# Designing a minibinder for a bacterial VOC family protein

The target is a bacterial VOC family protein.

Target sequence: MLKLDHFGFVTKDLEKCVRFYEACLAPLGLKLTERGDGFALFGTDPKSPFLWVGTLRPETWTDQHGPGRSPLHMAFSTTDRAEVDAFHQRGLAAGGRDNGAPGPRVGAYKYYAAFLLDPDGNNIEACVREM

Starting minibinder: SNEPPEFSVVMFFWLRSNATEEDKKKVDAIAMQFKKDLEAAKPEGGKFSFKKKMELKDGRLSLTLAISGDIAEQDFQRHFADFMRRLMNQ

Structure prediction before any mutation:
């Protein structure tokens, strides 16, 4: 069966991006596992990459394709409200922008979530399903 | 074109574990459906660019998507969620 090993996107500022993700993902059990020339990998350990961020530009990329106006939404599930709170607090302290303070939410199910904008404008969520 | 599009993103997907040409065809079809969905969501007269590169080497399959356009963020996110669901369902 085919499996997604890791996912990545291009960032406009790798240093800001690494600072942000390293801070906000740590409470969720994800850490910087590799840093190379123009990229960084995050995962649970060096053999389990999950998120790649970098400045690599494909040859077919034109001036119409630039980082910093990125529309992605990524949600990270966790187990405790405290981890959601720490995600939000640490991300704000590390250059993220508030996009929804930690709190209870109701949708298809009850959950507790927080939202941040990363340096490229992506909407990053940490959440725990309740009940 | 002198005006920037509403959004721009470059994404990479690394898939593993003995990927075959059949797997590459499945992933290609999923990516092309995502392109069709985004193109249909483009407003009249709006910009849209969708470029794809796939590589299968030593059983490792990679997909690169470079996307830009005037598609509303909500529409992009909805279709991206569908794309990810299909990509991750085996």
């Amino acid at each position: 069966m085919l499996k997604l090993d890791h996912f990545g996107f291009v960032t406009k500022d790798l240093e800001k991006c690494v600072r942000f993700y390293e801070a906000c993902l740590a409470p969720l059990g994800l850490k910087l596992t590799e840093r190379g020339d123009g990229f960084a990998l995050f995962g649970t350990d060096p053999k389990s990459p999950f998120l790649w961020v970098g400045t690599l530009r494909p040859e077919t990329w034109t001036d119409q394709h630039g980082p910093g106006r990125s529309p992605l939404h990524m949600a990270f599930s966790t187990t405790d409200r405290a981890e959601v709170d720490a995600f939000h607090q640490r991300g704000l302290a590390a250059g993220g922008r508030d996009n929804g303070a930690p709190g209870p939410r109701v949708g298809a199910y009850k959950y507790y979530a927080a939202f941040l904008l990363d340096p490229d404008g992506n909407n990053i969520e940490a959440c725990v399903r309740e009940m | 074109s002198n005006e920037p599009p509403e959004f721009s993103v470059v994404m990479f997907f690394w898939l593993r574990s003995n990927a075959t040409e059949e797997d590459k065809k499945k992933v290609d079809a999923i990516a092309m459906q995502f392109k069709k969905d985004l193109e249909a969501a483009k407003p009249e007269g709006g910009k849209f660019s969708f470029k794809k590169k796939m590589e299968l080497k030593d059983g490792r399959l990679s997909l690169t998507l470079a996307i830009s356009g005037d598609i509303a963020e909500q529409d992009f996110q909805r279709h991206f969620a569908d794309f990810m669901r299909r990509l991750m369902n085996q």

Every structure and binding outcome here comes from computation, and none has been measured in the lab.

## E73K

The first candidate, E73K, brings a predicted gain and becomes the running best. On the binder's second helix, glutamate grazes target P71, while lysine grazes target G121. Such faint contacts don't explain the benefit of reversing the charge.

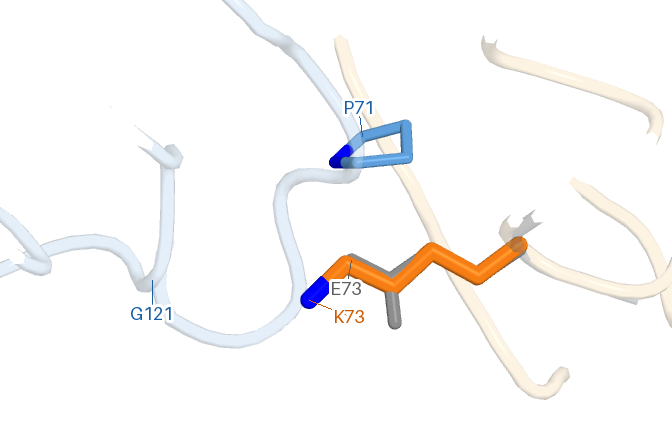
E73K near target P71 and G121, with the old side chain gray, the new one orange and target residues blue. The close-ups each come from a single predicted structure, whose polar contacts are dashed; a bond that most other predictions lack is treated as absent in the text.

## M11S/L15I/R16H/D23Y

With M11S/L15I/R16H/D23Y, the modelled interface deteriorates sharply, leaving no reliable pose. In the running best, binder M11 lies against target F7 and L72, binder L15 and D23 meet target L2, and binder R16 forms a salt bridge with target D5. Losing hydrophobic bulk or charge pairing could hurt, but no substitution is isolated.

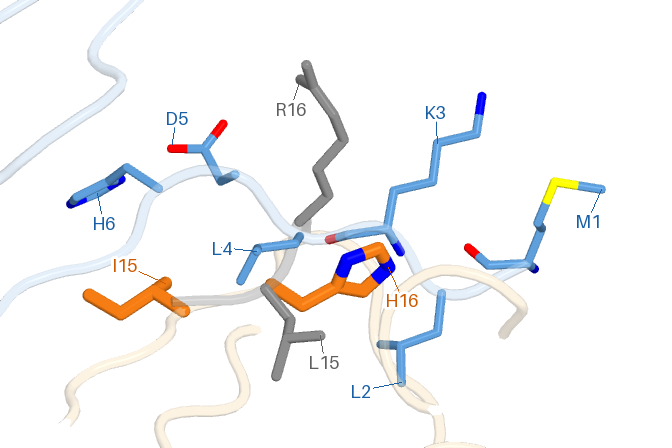
L15I and R16H, overlaid on the earlier pose, beside target L2, K3 and D5.

## F13Q

F13Q causes a large predicted loss. The phenylalanine, on the binder's first strand, rests against target L4 and F7; with glutamine, the binder cannot be placed confidently. A polar amide is probably a poor partner for this greasy patch.

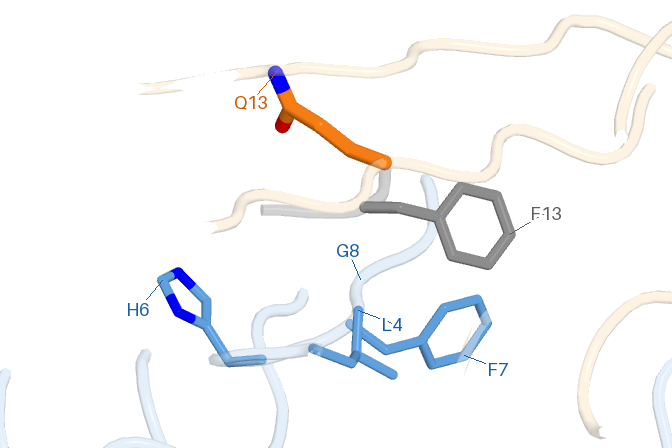
F13Q, overlaid on the earlier pose, near target L4 and F7.

## E6L/F12Y

The modelled interface improves with E6L/F12Y, and both carry forward. Binder position 6, in a loop, brushes target R69 before and after. Tyrosine 12 keeps the backbone hydrogen bond to target G8 and the packing against target V10 and W52, and adds a hydrogen bond to target L56's backbone. Either substitution could be responsible.

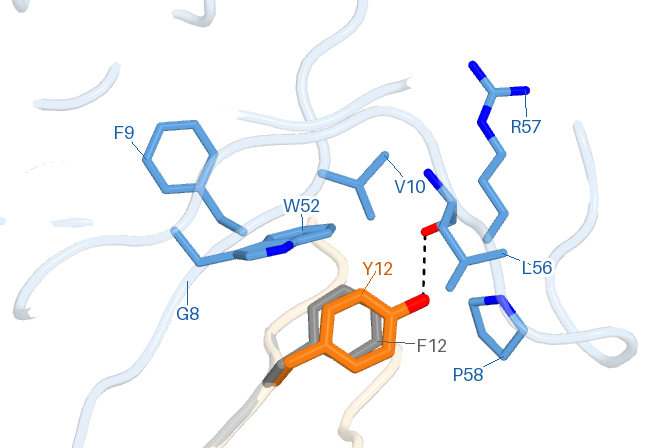
F12Y among target G8, V10, W52 and L56.

## V9F

V9F produces a steep predicted loss, with no dependable pose. The valine fits against P71 and L72 in a target loop. An aromatic ring may be too large there, pushing the binder's strand away from the target.

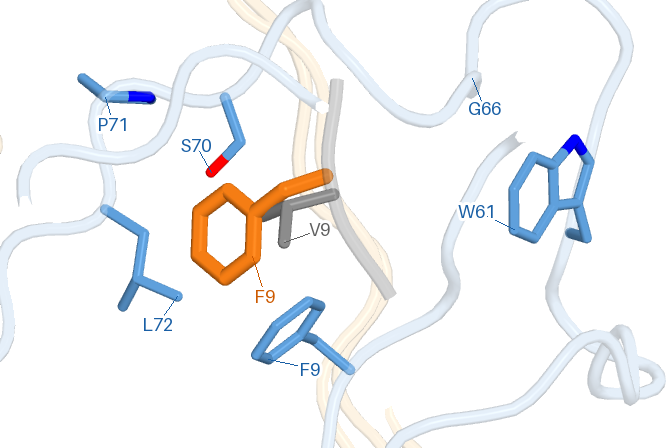
V9F beside target P71 and L72.

## S8T/L15I/K73S/Q77L

For S8T/L15I/K73S/Q77L, the modelled interface deteriorates badly and the pose becomes uncertain. Binder S8 normally sits against target H65, L15 against target L2 and L4, and K73 against target P71. Binder Q77 hydrogen-bonds to that proline's backbone, which a leucine side chain cannot do, though the blame may be shared.

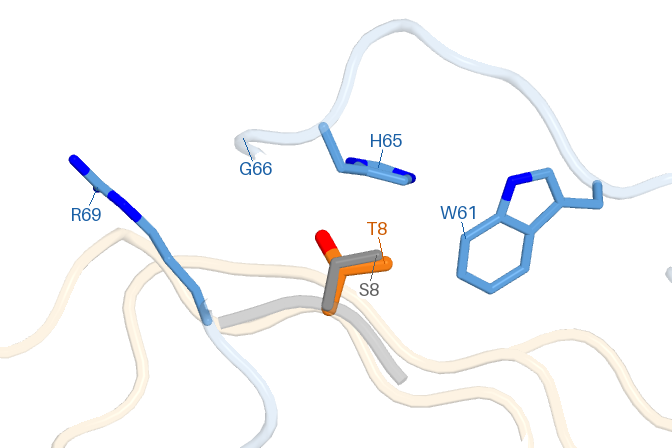
S8T, overlaid on the earlier pose, near target H65 and R69.

## S8I

S8I alone gives a large predicted loss, again without a trustworthy pose. The serine nestles against target H65 while its backbone bonds to target R69. Isoleucine is bulkier and branches close to the backbone, like the threonine just tried, suggesting that this spot needs a small residue.

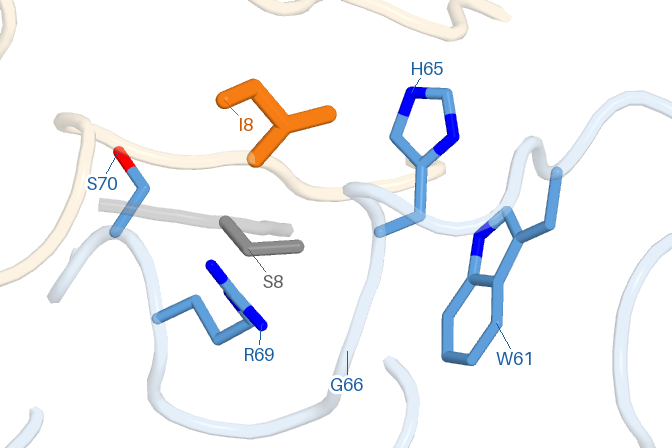
S8I beside target H65, G66 and R69.

## P5Q/Y12V/W14F/K73N

A heavy predicted loss follows P5Q/Y12V/W14F/K73N, and no convincing complex forms. Binder Y12 and W14 both lean on target W52, with W14 also covering target H6 and F7. Shrinking both plausibly strips away packing, but the changes at binder P5, by target R69, and K73, by target P71, may contribute.

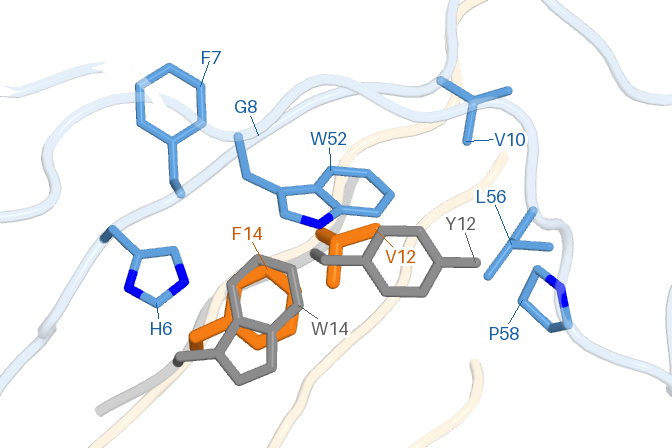
W14F and Y12V near target H6, F7, V10 and W52.

## P4S/F13L/S68F/F80L

The modelled interface deteriorates greatly under P4S/F13L/S68F/F80L. Binder L13 still reaches target L4 and F7, but position 4 loses its light touch on target R69. Binder position 68 trades a hydrogen bond to target H65 for contact with target Q64. Binder L80 only skims target L72, and binder F76 loses that contact, so thinner hydrophobic cover is one possible cause.

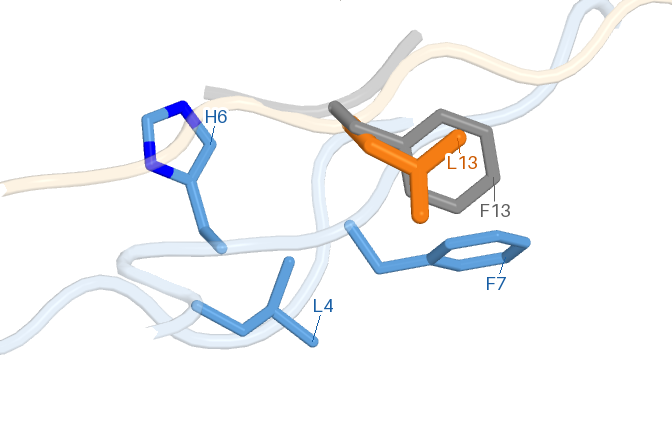
F13L against target L4 and F7.

## P5I

P5I yields a predicted loss. The backbone of the binder's proline hydrogen-bonds to target R69, whereas isoleucine makes no lasting contact. Proline's rigidity may hold this loop in position, and new contacts from binder M11 and F80 to target F7 apparently don't compensate.

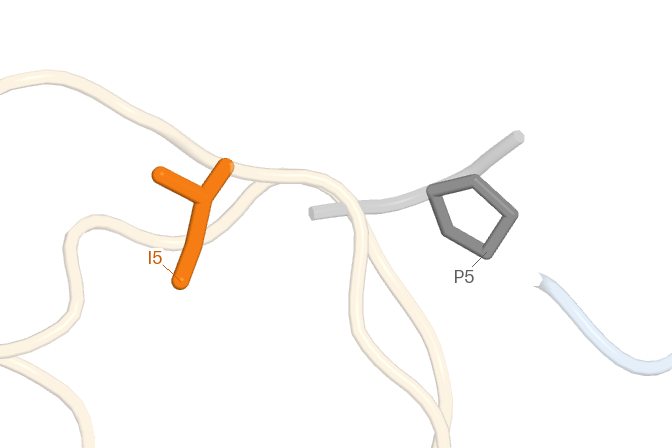
P5I, with the old binder laid onto the new pose and no target residue close enough to draw.

## R60A

R60A delivers a predicted gain and joins the running best. Neither side chain, on the binder's third strand, consistently touches the target, and binder R16 loses a contact with target K3. The contacts offer no clear explanation.

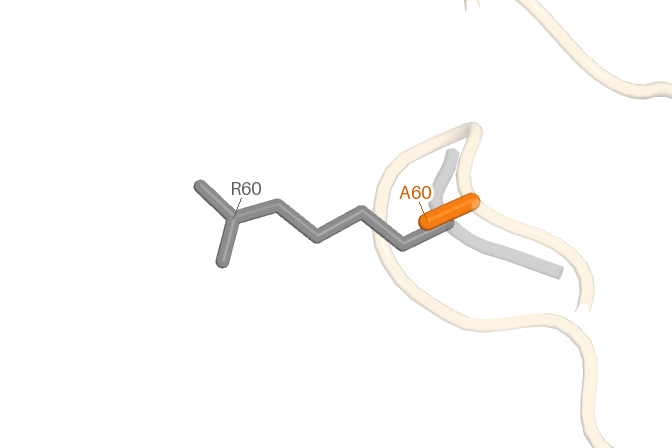
R60A, with no target residue close enough to draw.

## F7E/F13Y/S68K/F80L

The candidate F7E/F13Y/S68K/F80L suffers a large predicted loss, and its placement is unreliable. It puts a charge where binder F7 meets target P71, a hydroxyl by target L4 and F7, a lysine near target H65 and a smaller residue at target L72. Added polarity on hydrophobic surfaces is a plausible, unproven cause.

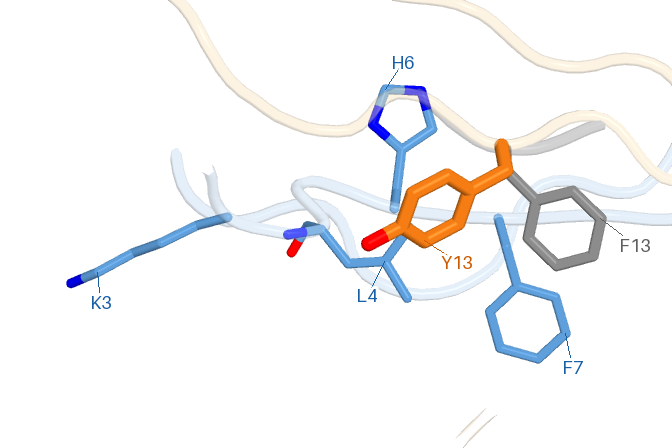
F13Y, overlaid on the earlier pose, near target L4 and F7.

## F7N

F7N leaves the modelled interface about as good as before and is not kept. The binder gives up ring packing against target P71 and gains a hydrogen bond to target R69. The two may roughly cancel, so this end of the strand seems not to require an aromatic residue.

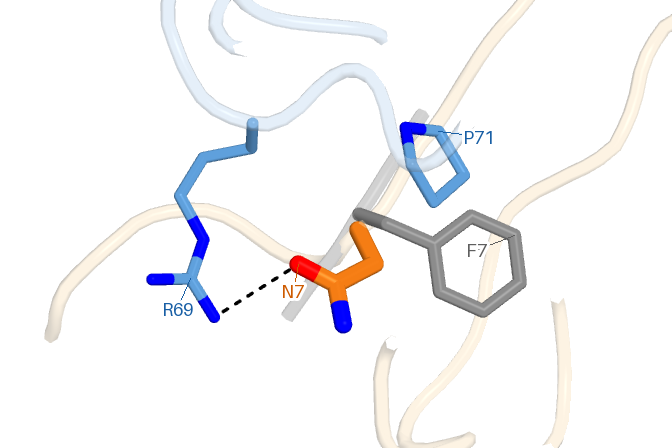
F7N near target R69 and P71.

## M11F/Y12F

With M11F/Y12F comes a large predicted loss. Binder position 11 extends its contacts from target L72 to target F7 and F9, while position 12 touches more residues but loses its hydrogen bond to target L56. More contact need not mean a better fit: a rigid ring may sit awkwardly where flexible methionine adapts.

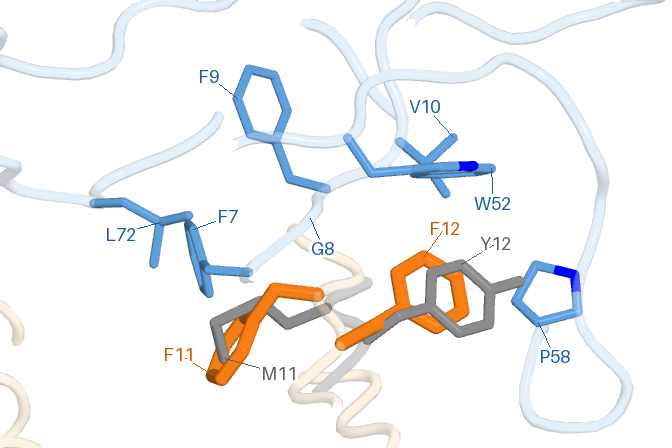
Y12F and M11F among target F7, F9, W52 and L72.

## Y12F

On its own, Y12F is roughly neutral in the prediction, and tyrosine stays. The ring still meets target W52, so the lost hydrogen bond to target L56 appears dispensable. This points to M11F, alone or through the combination, as the previous candidate's problem.

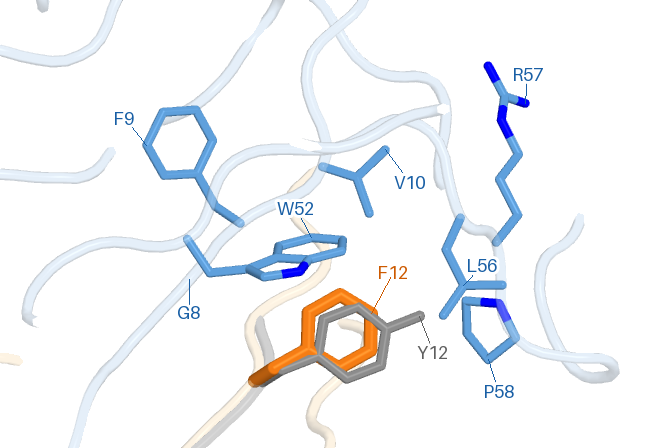
Y12F beside target V10, W52 and L56.

## F7I/S62N/I67L/F80M

The modelled interface improves with F7I/S62N/I67L/F80M, making it the running best. Binder I7 retains the contact with target P71, position 62 stays off the interface, and position 67 shifts a glancing contact from target H65 to W61. Binder M80 lightly touches target F7 and L72. Binder M11 and Y12 gain packing on target F7 and G8, respectively, but no single substitution can be credited.

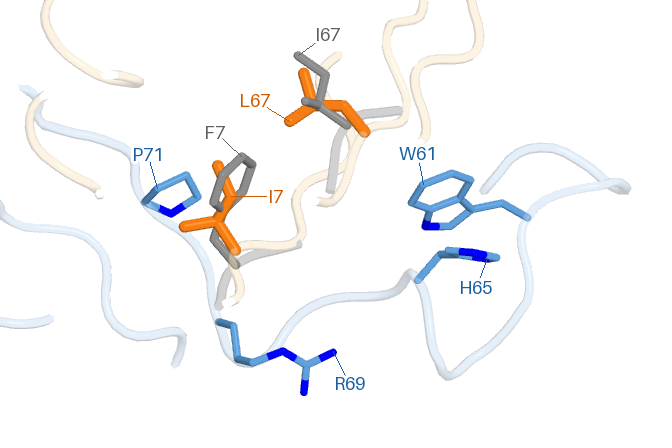
F7I and I67L near target W61, H65 and P71.

## F13E/A19S

F13E/A19S leads to a severe predicted loss, with no credible pose. Binder A19, in a loop, only brushes target L2, whereas F13 covers target L4 and F7. Given the glutamine result, placing a charge on that hydrophobic patch is the likelier cause.

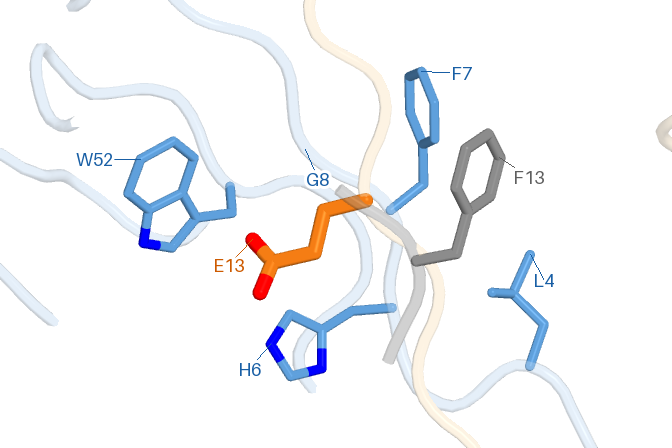
F13E, overlaid on the earlier pose, near target L4 and F7.

## I7Q/K51S/L61Y/M80F

Under I7Q/K51S/L61Y/M80F, the modelled interface deteriorates markedly. Binder Q7 still meets target P71, and S51 still grazes target T60. Binder Y61 and F80 make firmer contact with target L2 and L72, respectively, while binder Y12 loses its packing against target G8. These modest shifts don't account for so large a drop.

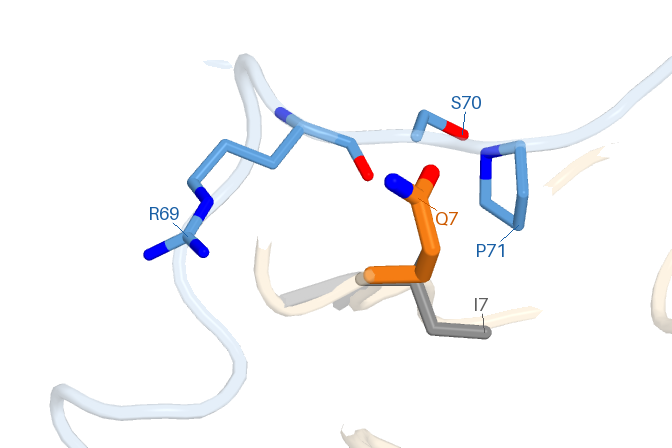
I7Q near target R69, S70 and P71.

## What this target wants from a binder

The best design carries E6L/F7I/F12Y/R60A/S62N/I67L/E73K/F80M. It has a confidently modelled interface and a large predicted gain over the start.

Final sequence: SNEPPLISVVMYFWLRSNATEEDKKKVDAIAMQFKKDLEAAKPEGGKFSFKKKMELKDGALNLTLALSGDIAKQDFQRHMADFMRRLMNQ

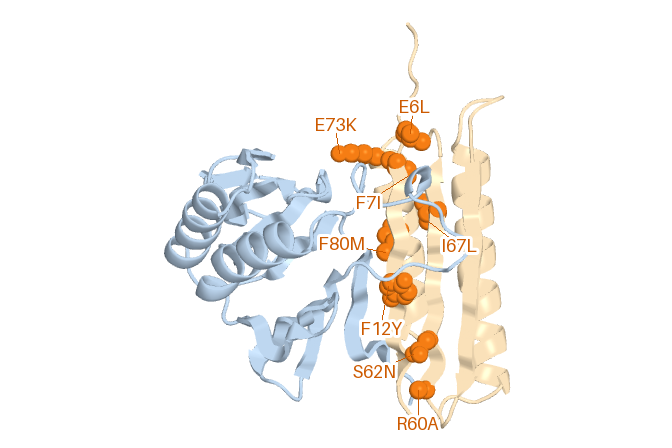
The final complex, with the target pale blue, the binder pale orange and side chains that differ from the start as orange spheres.

The predictions favor a binder strand, residues 8 to 16, that pairs backbone to backbone with target residues 3 to 10. Along it, they favor small serine at 8 by target H65, compact valine at 9 by target P71 and L72, and flexible methionine at 11. Phenylalanine at 13 covers target L4 and F7, while either tyrosine or phenylalanine at 12 meets target W52.

Binder W14, L15 and R16 extend the strand's contacts, and F76 and Q77 hold the target's P71 loop, although none was tested alone. Proline is favored at binder position 5, while position 7 is more forgiving. The changes to avoid, on these predictions, are added bulk at binder positions 8 and 9, a polar or charged residue at 13, and probably an aromatic ring at 11.